# Mutating a nanobody against a helix-turn-helix protein

Our target is a helix-turn-helix DNA binding domain protein from Caudoviricetes.

Target sequence: MERRFLLQELRNEVWDIWVPPSQLHGLPESADSVDELREAIEKFANRQTWQWWRHFRIVTKDGGRVERWKTKPGRAVKIRRKS

Starting nanobody: QVQLVESGGGLVQAGGSLRLSCAASGRTSSIEAIGWFRQAQGKEREFVATIFFEIDFIYYTNSVKGRFTISRDDATNTVYLQMNSLKPEDTAIYYCAAIVRRRDITVNDERSYKYWGQGTQVTVSS

This is the structural model for those sequences.
Amino acid sequence: MERRFLLQELRNEVWDIWVPPSQLHGLPESADSVDELREAIEKFANRQTWQWWRHFRIVTKDGGRVERWKTKPGRAVKIRRKS
Amino acid sequence: QVQLVESGGGLVQAGGSLRLSCAASGRTSSIEAIGWFRQAQGKEREFVATIFFEIDFIYYTNSVKGRFTISRDDATNTVYLQMNSLKPEDTAIYYCAAIVRRRDITVNDERSYKYWGQGTQVTVSS
């Protein structure tokens, strides 16, 4: 089974609803490596203008959880607690 | 148990419009969202749009934004997909599907949807 990594953004915290990230912010929906998605998240944080935290996760195509991230302007933080 | 039945498919010329219906029956109070997926011949089934009932949230795949509108009629337990400016690449079997849980939802992942309809064919001629 070929593995690919997906980037997802949290849309609703109460219902735990995830969506593909907005293309308007130049975020990829997938990548061949986790490092590519980490870099994209860090670059997005440098472009983010909204002050509240935005939440992302990196998953495998099969739904396996790899990493969680949060961002605010100029700051990207990997979340240690895994789901 | 929840049952979903699609209708409204057919043949239409490019640029035309169709409205699909997804009628829900059974324990409809358990339904948190209804979405639409489509499958063209020889391709994987892909996400189109989803509407959530208790929260004000509708999500569309990029290729249909501005052309398709999802809506609902609570009196008839029916969700609609209004498809305008249809293109030949919209040709597919369209399925509606229901989410019945309030956690760990990925809107474009089939695994989030527990109940599925039989599908209705939409064919867009050039």

However plausible they look, the structures and binding effects here are computed predictions, not measurements.

## p.Asp104Asn and p.Thr106Val

We flag p.Asp104Asn with p.Thr106Val as probably tighter than the starting design, by prediction. In the binder's CDR3, Asp104 forms salt bridges with target Arg57 and Arg65 but sits near the negative target Asp16. Asparagine trades those bridges and a backbone pairing for relief from that repulsion, while still hydrogen-bonding to Asp16 and Arg57. Val106 swaps threonine's hydrogen bond to Arg57 for packing against target Gln8. Either mutation could supply the gain. This candidate becomes the parent, the best design so far, on which we build.

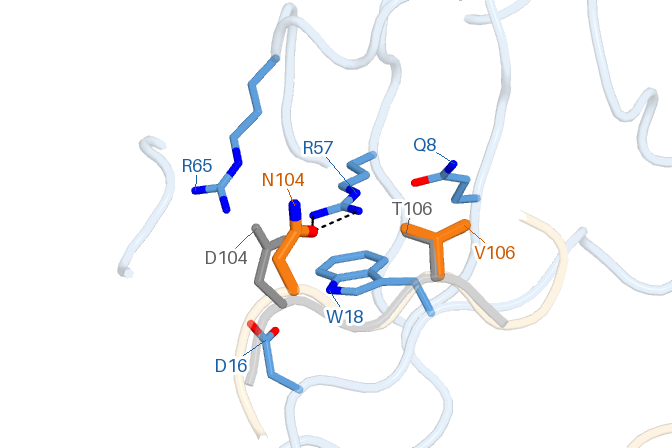
Here are p.Asp104Asn and p.Thr106Val near target Gln8, Asp16, Arg57 and Arg65, with old side chains gray, new ones orange and target residues blue. Throughout, dashed lines are the polar contacts of just the one model drawn; a bond that most other predictions lack is treated as absent in the text.

## p.Ile55Tyr and p.Phe57Tyr

There is reason to expect that p.Ile55Tyr with p.Phe57Tyr makes binding much weaker. In the parent's CDR2, Ile55 touches target Trp15, and Phe57 lies against target Arg11, Ile17 and Val19. This largely nonpolar patch may not accommodate added bulk and hydroxyls, though the candidate cannot be placed reliably.

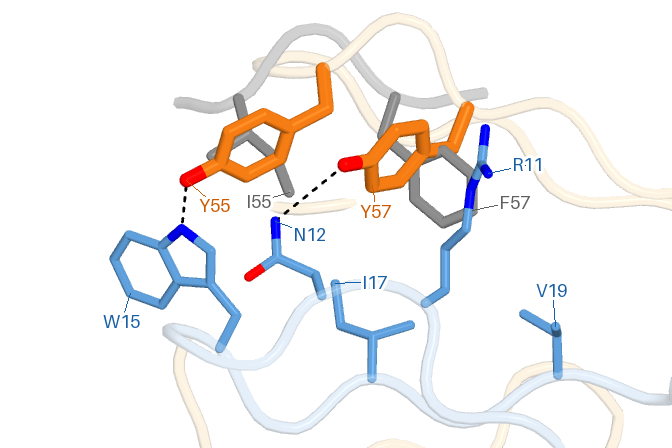
We see p.Ile55Tyr and p.Phe57Tyr beside target Arg11, Trp15, Ile17 and Val19.

## p.Asn104Leu and p.Asn108Phe

Carrying p.Asn104Leu and p.Asn108Phe, the binder is predicted to attach far less firmly. Leucine cannot reproduce Asn104's hydrogen bond to target Arg57, and phenylalanine may crowd target Pro20, where Asn108 rests. Without a dependable structure, both explanations are inferences.

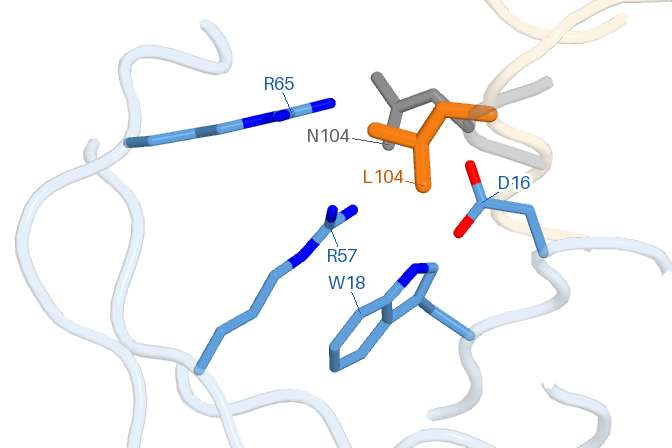
Overlaid on the parent's pose, p.Asn104Leu appears with target Asp16, Trp18, Arg57 and Arg65.

## p.Phe57His and p.Arg103Asn

Engineered into the parent, p.Phe57His and p.Arg103Asn greatly loosen predicted binding. The candidate's position is uncertain. Binder Arg103 only grazes target Trp15 and Asp16, so we might suspect the polar histidine replacing a well-packed phenyl ring, but the two effects are not separated.

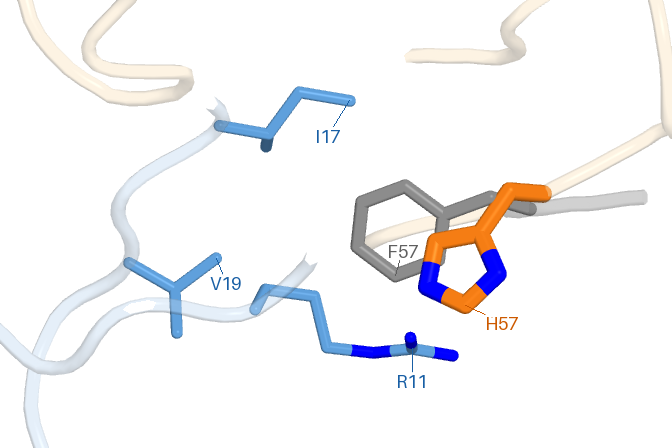
On the parent's pose, p.Phe57His is shown with target Arg11, Ile17 and Val19.

## p.Phe57Leu and p.Val106Pro

With p.Phe57Leu and p.Val106Pro on the binder, predicted binding is sharply down, and no clear complex emerges. Leucine stays hydrophobic but lacks the flat aromatic face. Proline replaces the valine touching target Gln8 and could distort the neighboring backbone, which pairs with a target strand.

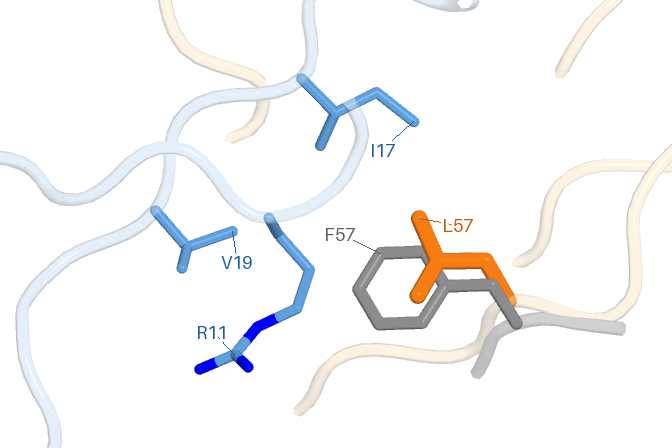
This is p.Phe57Leu beside target Arg11, Ile17 and Val19.

## p.Asp56Asn, p.Arg102Lys and p.Asn104Asp

The prediction flags p.Asp56Asn, p.Arg102Lys and p.Asn104Asp as probably looser than the parent. Binder Asp104 regains its salt bridges, along with its like-charged neighbor, target Asp16. Lys102 merely brushes target Val14 and Trp15, whereas arginine packs against that tryptophan. Binder position 56 makes no lasting contact either way. Restored salt bridges evidently cannot carry this combination.

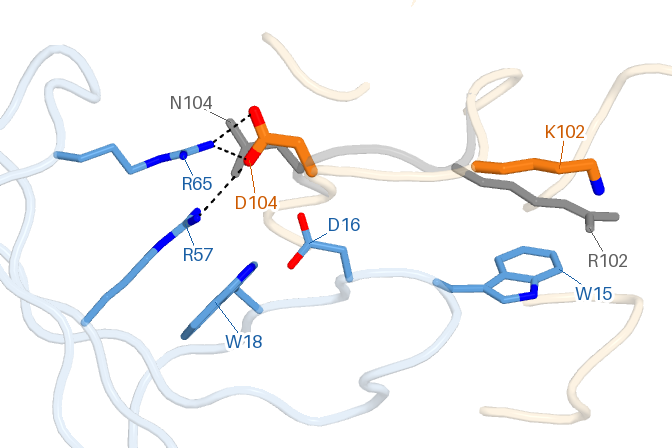
We see p.Asn104Asp and p.Arg102Lys with target Trp15, Asp16, Arg57 and Arg65.

## p.Arg102Lys and p.Arg111Tyr

We have reason to expect weaker binding from p.Arg102Lys with p.Arg111Tyr. Lysine again hardly reaches target Trp15, perhaps for want of arginine's flat guanidinium group. Binder Arg111 hydrogen-bonds to the backbone of target Lys61 and Asp62, and tyrosine loses that hold.

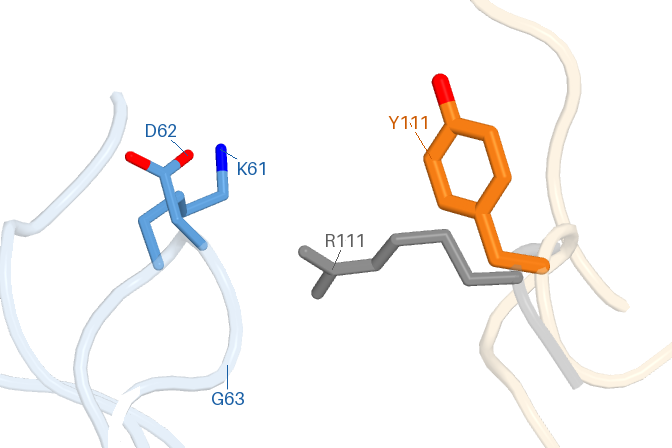
Here p.Arg111Tyr appears with target Lys61, Asp62 and Gly63.

## p.Arg102Gly and p.Val107Asn

Carrying p.Arg102Gly and p.Val107Asn, the binder is expected to attach much less firmly. Its placement is unresolved, so we reason from the parent. Glycine removes a side chain that covers target Trp15. Binder Val107 pairs with the backbone of target Trp18 and touches target Val19, a greasy partner probably ill suited to asparagine.

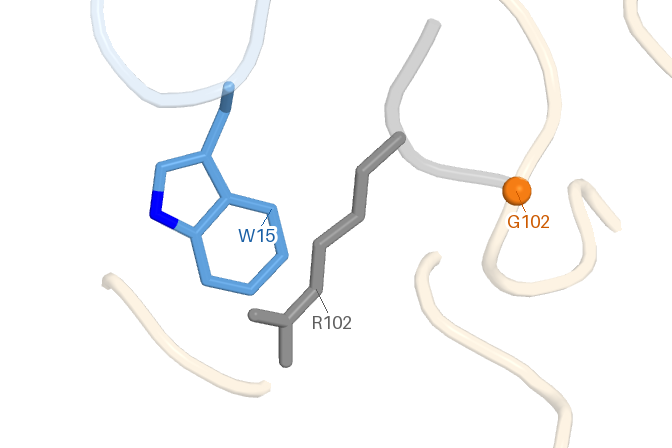
Laid onto the parent's pose, p.Arg102Gly appears with target Trp15.

## p.Phe57His and p.Arg102Thr

Introduced into the parent, p.Phe57His and p.Arg102Thr loosen modelled binding severely, leaving no trustworthy arrangement. Histidine again brings polarity toward target Ile17 and Val19, while threonine may be too short to cover target Trp15.

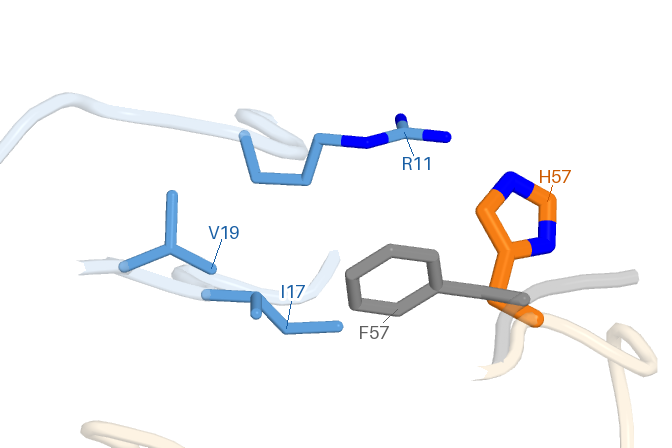
Target Arg11, Ile17 and Val19 accompany p.Phe57His, superimposed on the parent's pose.

## p.Glu54Tyr and p.Ile105Leu

With p.Glu54Tyr and p.Ile105Leu, computed binding is down against the parent. Binder Glu54 rests on target Trp15, while Ile105 pairs its backbone with target Asp16 and Trp18 and touches target Ile17. Tyrosine's bulk or leucine's different branching may fit poorly, but the geometry is too uncertain to tell.

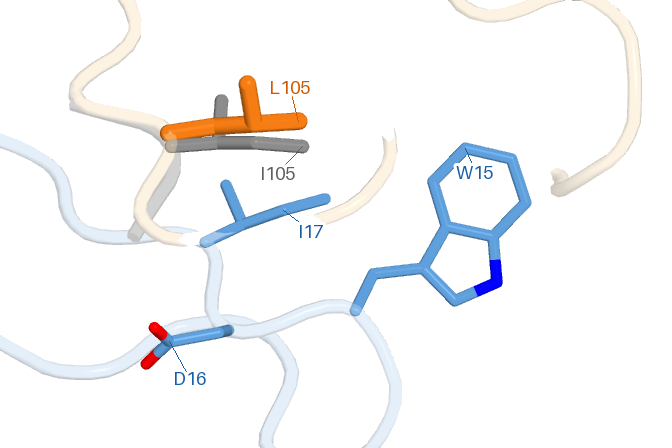
This is p.Ile105Leu with target Trp15, Asp16 and Ile17.

## p.Phe57Ile, p.Arg103Pro and p.Arg111Gly

We flag p.Phe57Ile, p.Arg103Pro and p.Arg111Gly as probably far looser in predicted binding. Together they remove an aromatic ring, constrain CDR3 and delete the side chain holding target Lys61 and Asp62. No reliable complex shows which matters most.

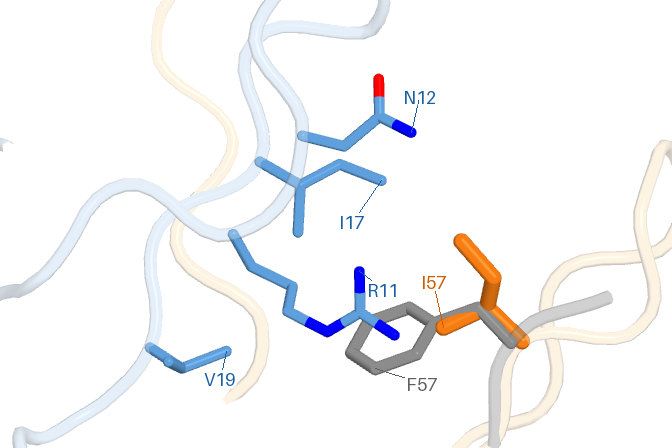
Set on the parent's pose, p.Phe57Ile appears with target Arg11, Asn12, Ile17 and Val19.

## p.Glu54Arg, p.Arg101Gly and p.Ile105Asn

There is reason to expect that p.Glu54Arg, p.Arg101Gly and p.Ile105Asn make binding stronger. Binder Asn105 keeps the strand pairing and the contact with target Ile17, and adds a hydrogen bond to the backbone of target Trp15. Binder Glu32 also gains a hydrogen bond to Trp15, Arg54 still packs there, and position 101 still has no steady contact. The added bonds may explain the gain, though no mutation is isolated. All three enter the parent.

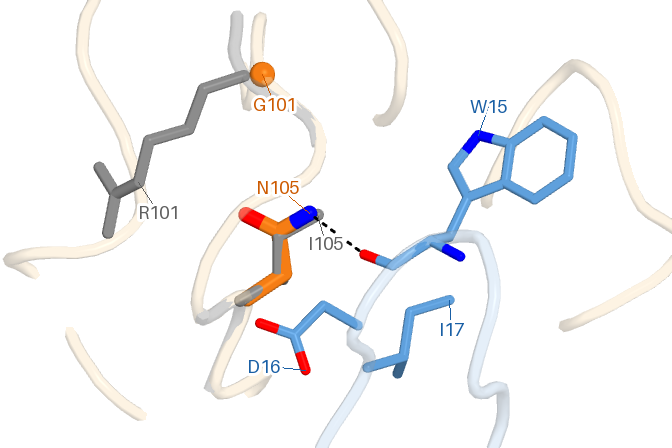
We see p.Ile105Asn and p.Arg101Gly with target Trp15, Asp16 and Ile17.

## p.Arg54Tyr, p.Phe57Trp and p.Arg103Val

Carrying p.Arg54Tyr, p.Phe57Trp and p.Arg103Val, the binder is predicted to hold far less firmly. With no settled structure, we can only suspect crowding by the larger rings, around target Trp15 and over target Ile17 and Val19. Keeping binder position 57 aromatic does not save this combination.

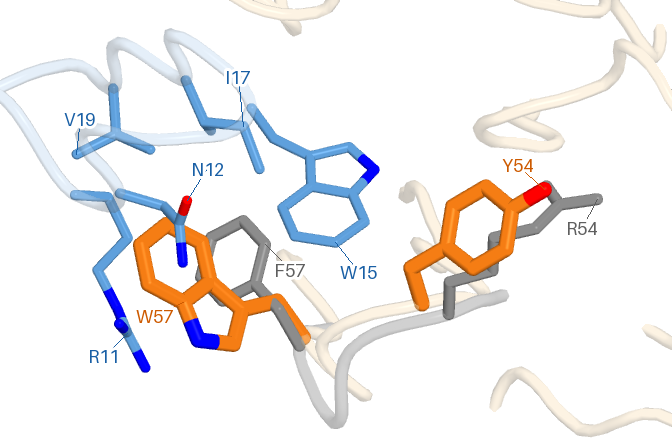
Overlaid on the parent's pose, p.Arg54Tyr and p.Phe57Trp appear with target Arg11, Trp15, Ile17 and Val19.

## p.Tyr59Lys, p.Arg103Gly and p.Val106His

Engineered into the parent, p.Tyr59Lys, p.Arg103Gly and p.Val106His greatly loosen expected binding and leave the placement in doubt. Binder Tyr59 covers target Val19 and Pro20, a nonpolar surface that probably prefers a ring to lysine. Glycine may also slacken CDR3, and histidine may fit poorly against target Gln8.

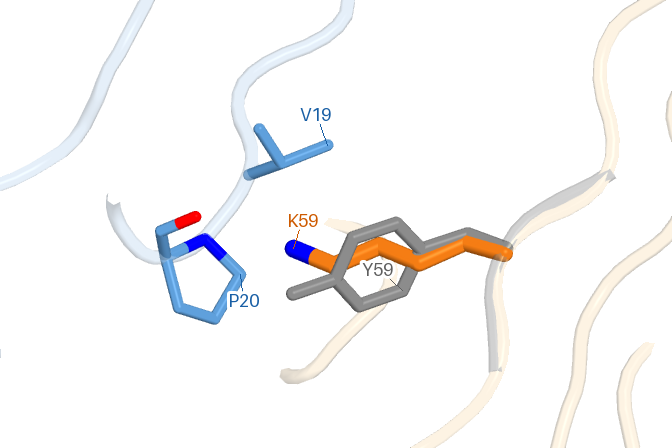
On the parent's pose, p.Tyr59Lys is drawn with target Val19 and Pro20.

## p.Glu32Val and p.Asp56Asn

With p.Glu32Val and p.Asp56Asn on the binder, predicted binding is up. In CDR1, Val32 keeps packing against target Trp15 but gives up glutamate's hydrogen bond, and binder Phe52 loses its Trp15 contact. Position 56 still has no steady partner. The contacts do not explain the gain, although shedding charge beside an indole may help. Both mutations carry forward.

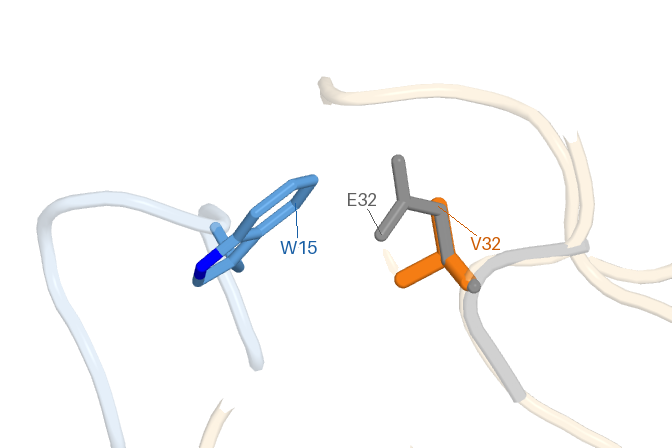
Here is p.Glu32Val beside target Trp15.

## p.Arg54Pro and p.Arg102Phe

The prediction flags p.Arg54Pro with p.Arg102Phe as probably looser than the parent. Both new residues still meet target Trp15, so the contacts offer no explanation. Proline may strain CDR2, or arginine may suit the indole better than phenylalanine does.

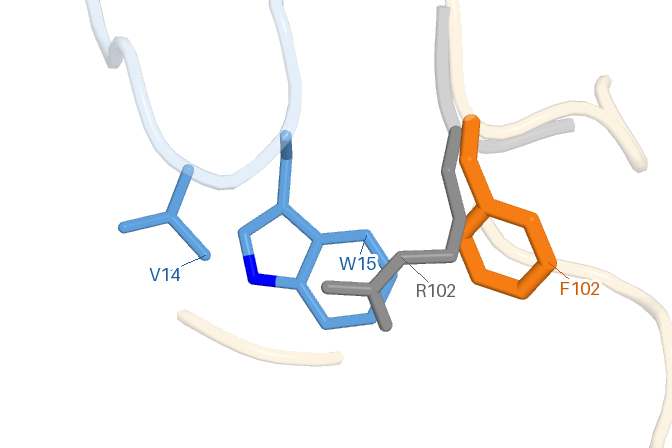
We see p.Arg102Phe with target Val14 and Trp15.

## p.Tyr59Arg and p.Asn108Asp

We can expect p.Tyr59Arg with p.Asn108Asp to make binding much weaker. Both positions still touch target Pro20, and Arg59 adds a hydrogen bond to its backbone, but loses target Val19. Binder Phe57 also leaves target Ile17, and framework Asn62 loses its hydrogen bond to target Gln23. The new bond apparently cannot repay these losses.

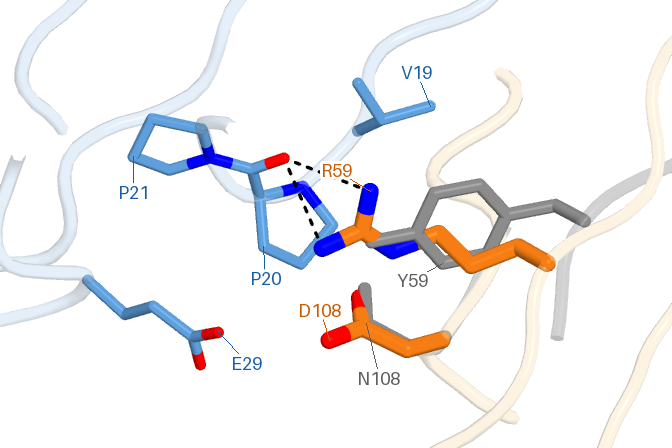
These are p.Tyr59Arg and p.Asn108Asp with target Val19, Pro20, Pro21 and Glu29.

## p.Phe53Tyr and p.Arg54Val

Carrying p.Phe53Tyr and p.Arg54Val, the binder is predicted to attach more firmly. Position 53 makes no stable contact before or after, while Val54 offers target Trp15 a compact, uncharged surface. Binder Ile55 takes over target Ile17 from Phe57, suggesting that CDR2 settles differently. We keep both mutations.

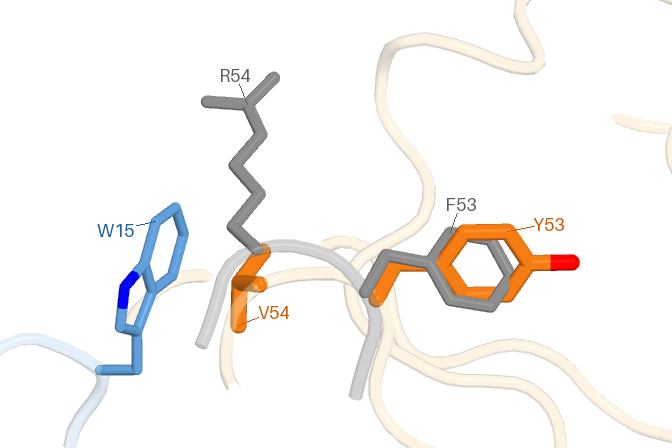
Here p.Arg54Val and p.Phe53Tyr appear with target Trp15.

## p.Phe52Val and p.Tyr59Pro

Built into the parent, p.Phe52Val and p.Tyr59Pro sharply loosen computed binding. The smaller Val52 still reaches target Ile17, but Pro59 abandons target Val19 and Pro20. Losing that cover is a plausible cause, and proline may also disturb the binder's backbone.

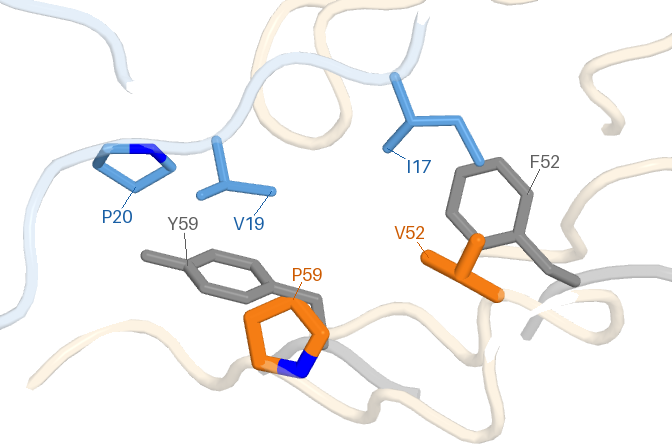
We see p.Phe52Val and p.Tyr59Pro with target Ile17, Val19 and Pro20.

## The resulting nanobody

The best design is the candidate that adds p.Phe53Tyr and p.Arg54Val, and its predicted binding is far better than the start's. Relative to that start, it carries p.Glu32Val, p.Phe53Tyr, p.Glu54Val, p.Asp56Asn, p.Arg101Gly, p.Asp104Asn, p.Ile105Asn and p.Thr106Val, numbered sequentially rather than by an antibody scheme. Its interface is modelled with confidence.

Final sequence: QVQLVESGGGLVQAGGSLRLSCAASGRTSSIVAIGWFRQAQGKEREFVATIFYVINFIYYTNSVKGRFTISRDDATNTVYLQMNSLKPEDTAIYYCAAIVGRRNNVVNDERSYKYWGQGTQVTVSS

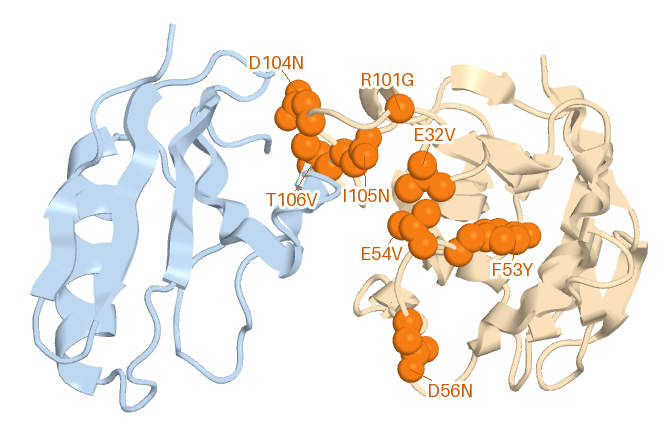
The whole complex shows the target in pale blue, the binder in pale orange and the changed side chains as orange spheres.

So what does this target want? The predictions favor a CDR3 that pairs with the backbone of target Asp16 and Trp18 through binder positions 105 and 107. They favor neutral hydrogen-bonding asparagines at 104 and 105, valines at 106 and 107, and Arg111 reaching the backbone of target Lys61 and Asp62.

Around target Trp15, they favor compact valines at binder positions 32 and 54, together with Arg102. Across target Ile17, Val19 and Pro20, they favor hydrophobic cover from binder Phe52, Ile55, Phe57 and Tyr59.

They argue against replacing binder Phe57, Tyr59, Arg102 or Arg111, and against introducing proline into CDR2 or CDR3. Every candidate that does so loses ground, although always in the company of other mutations.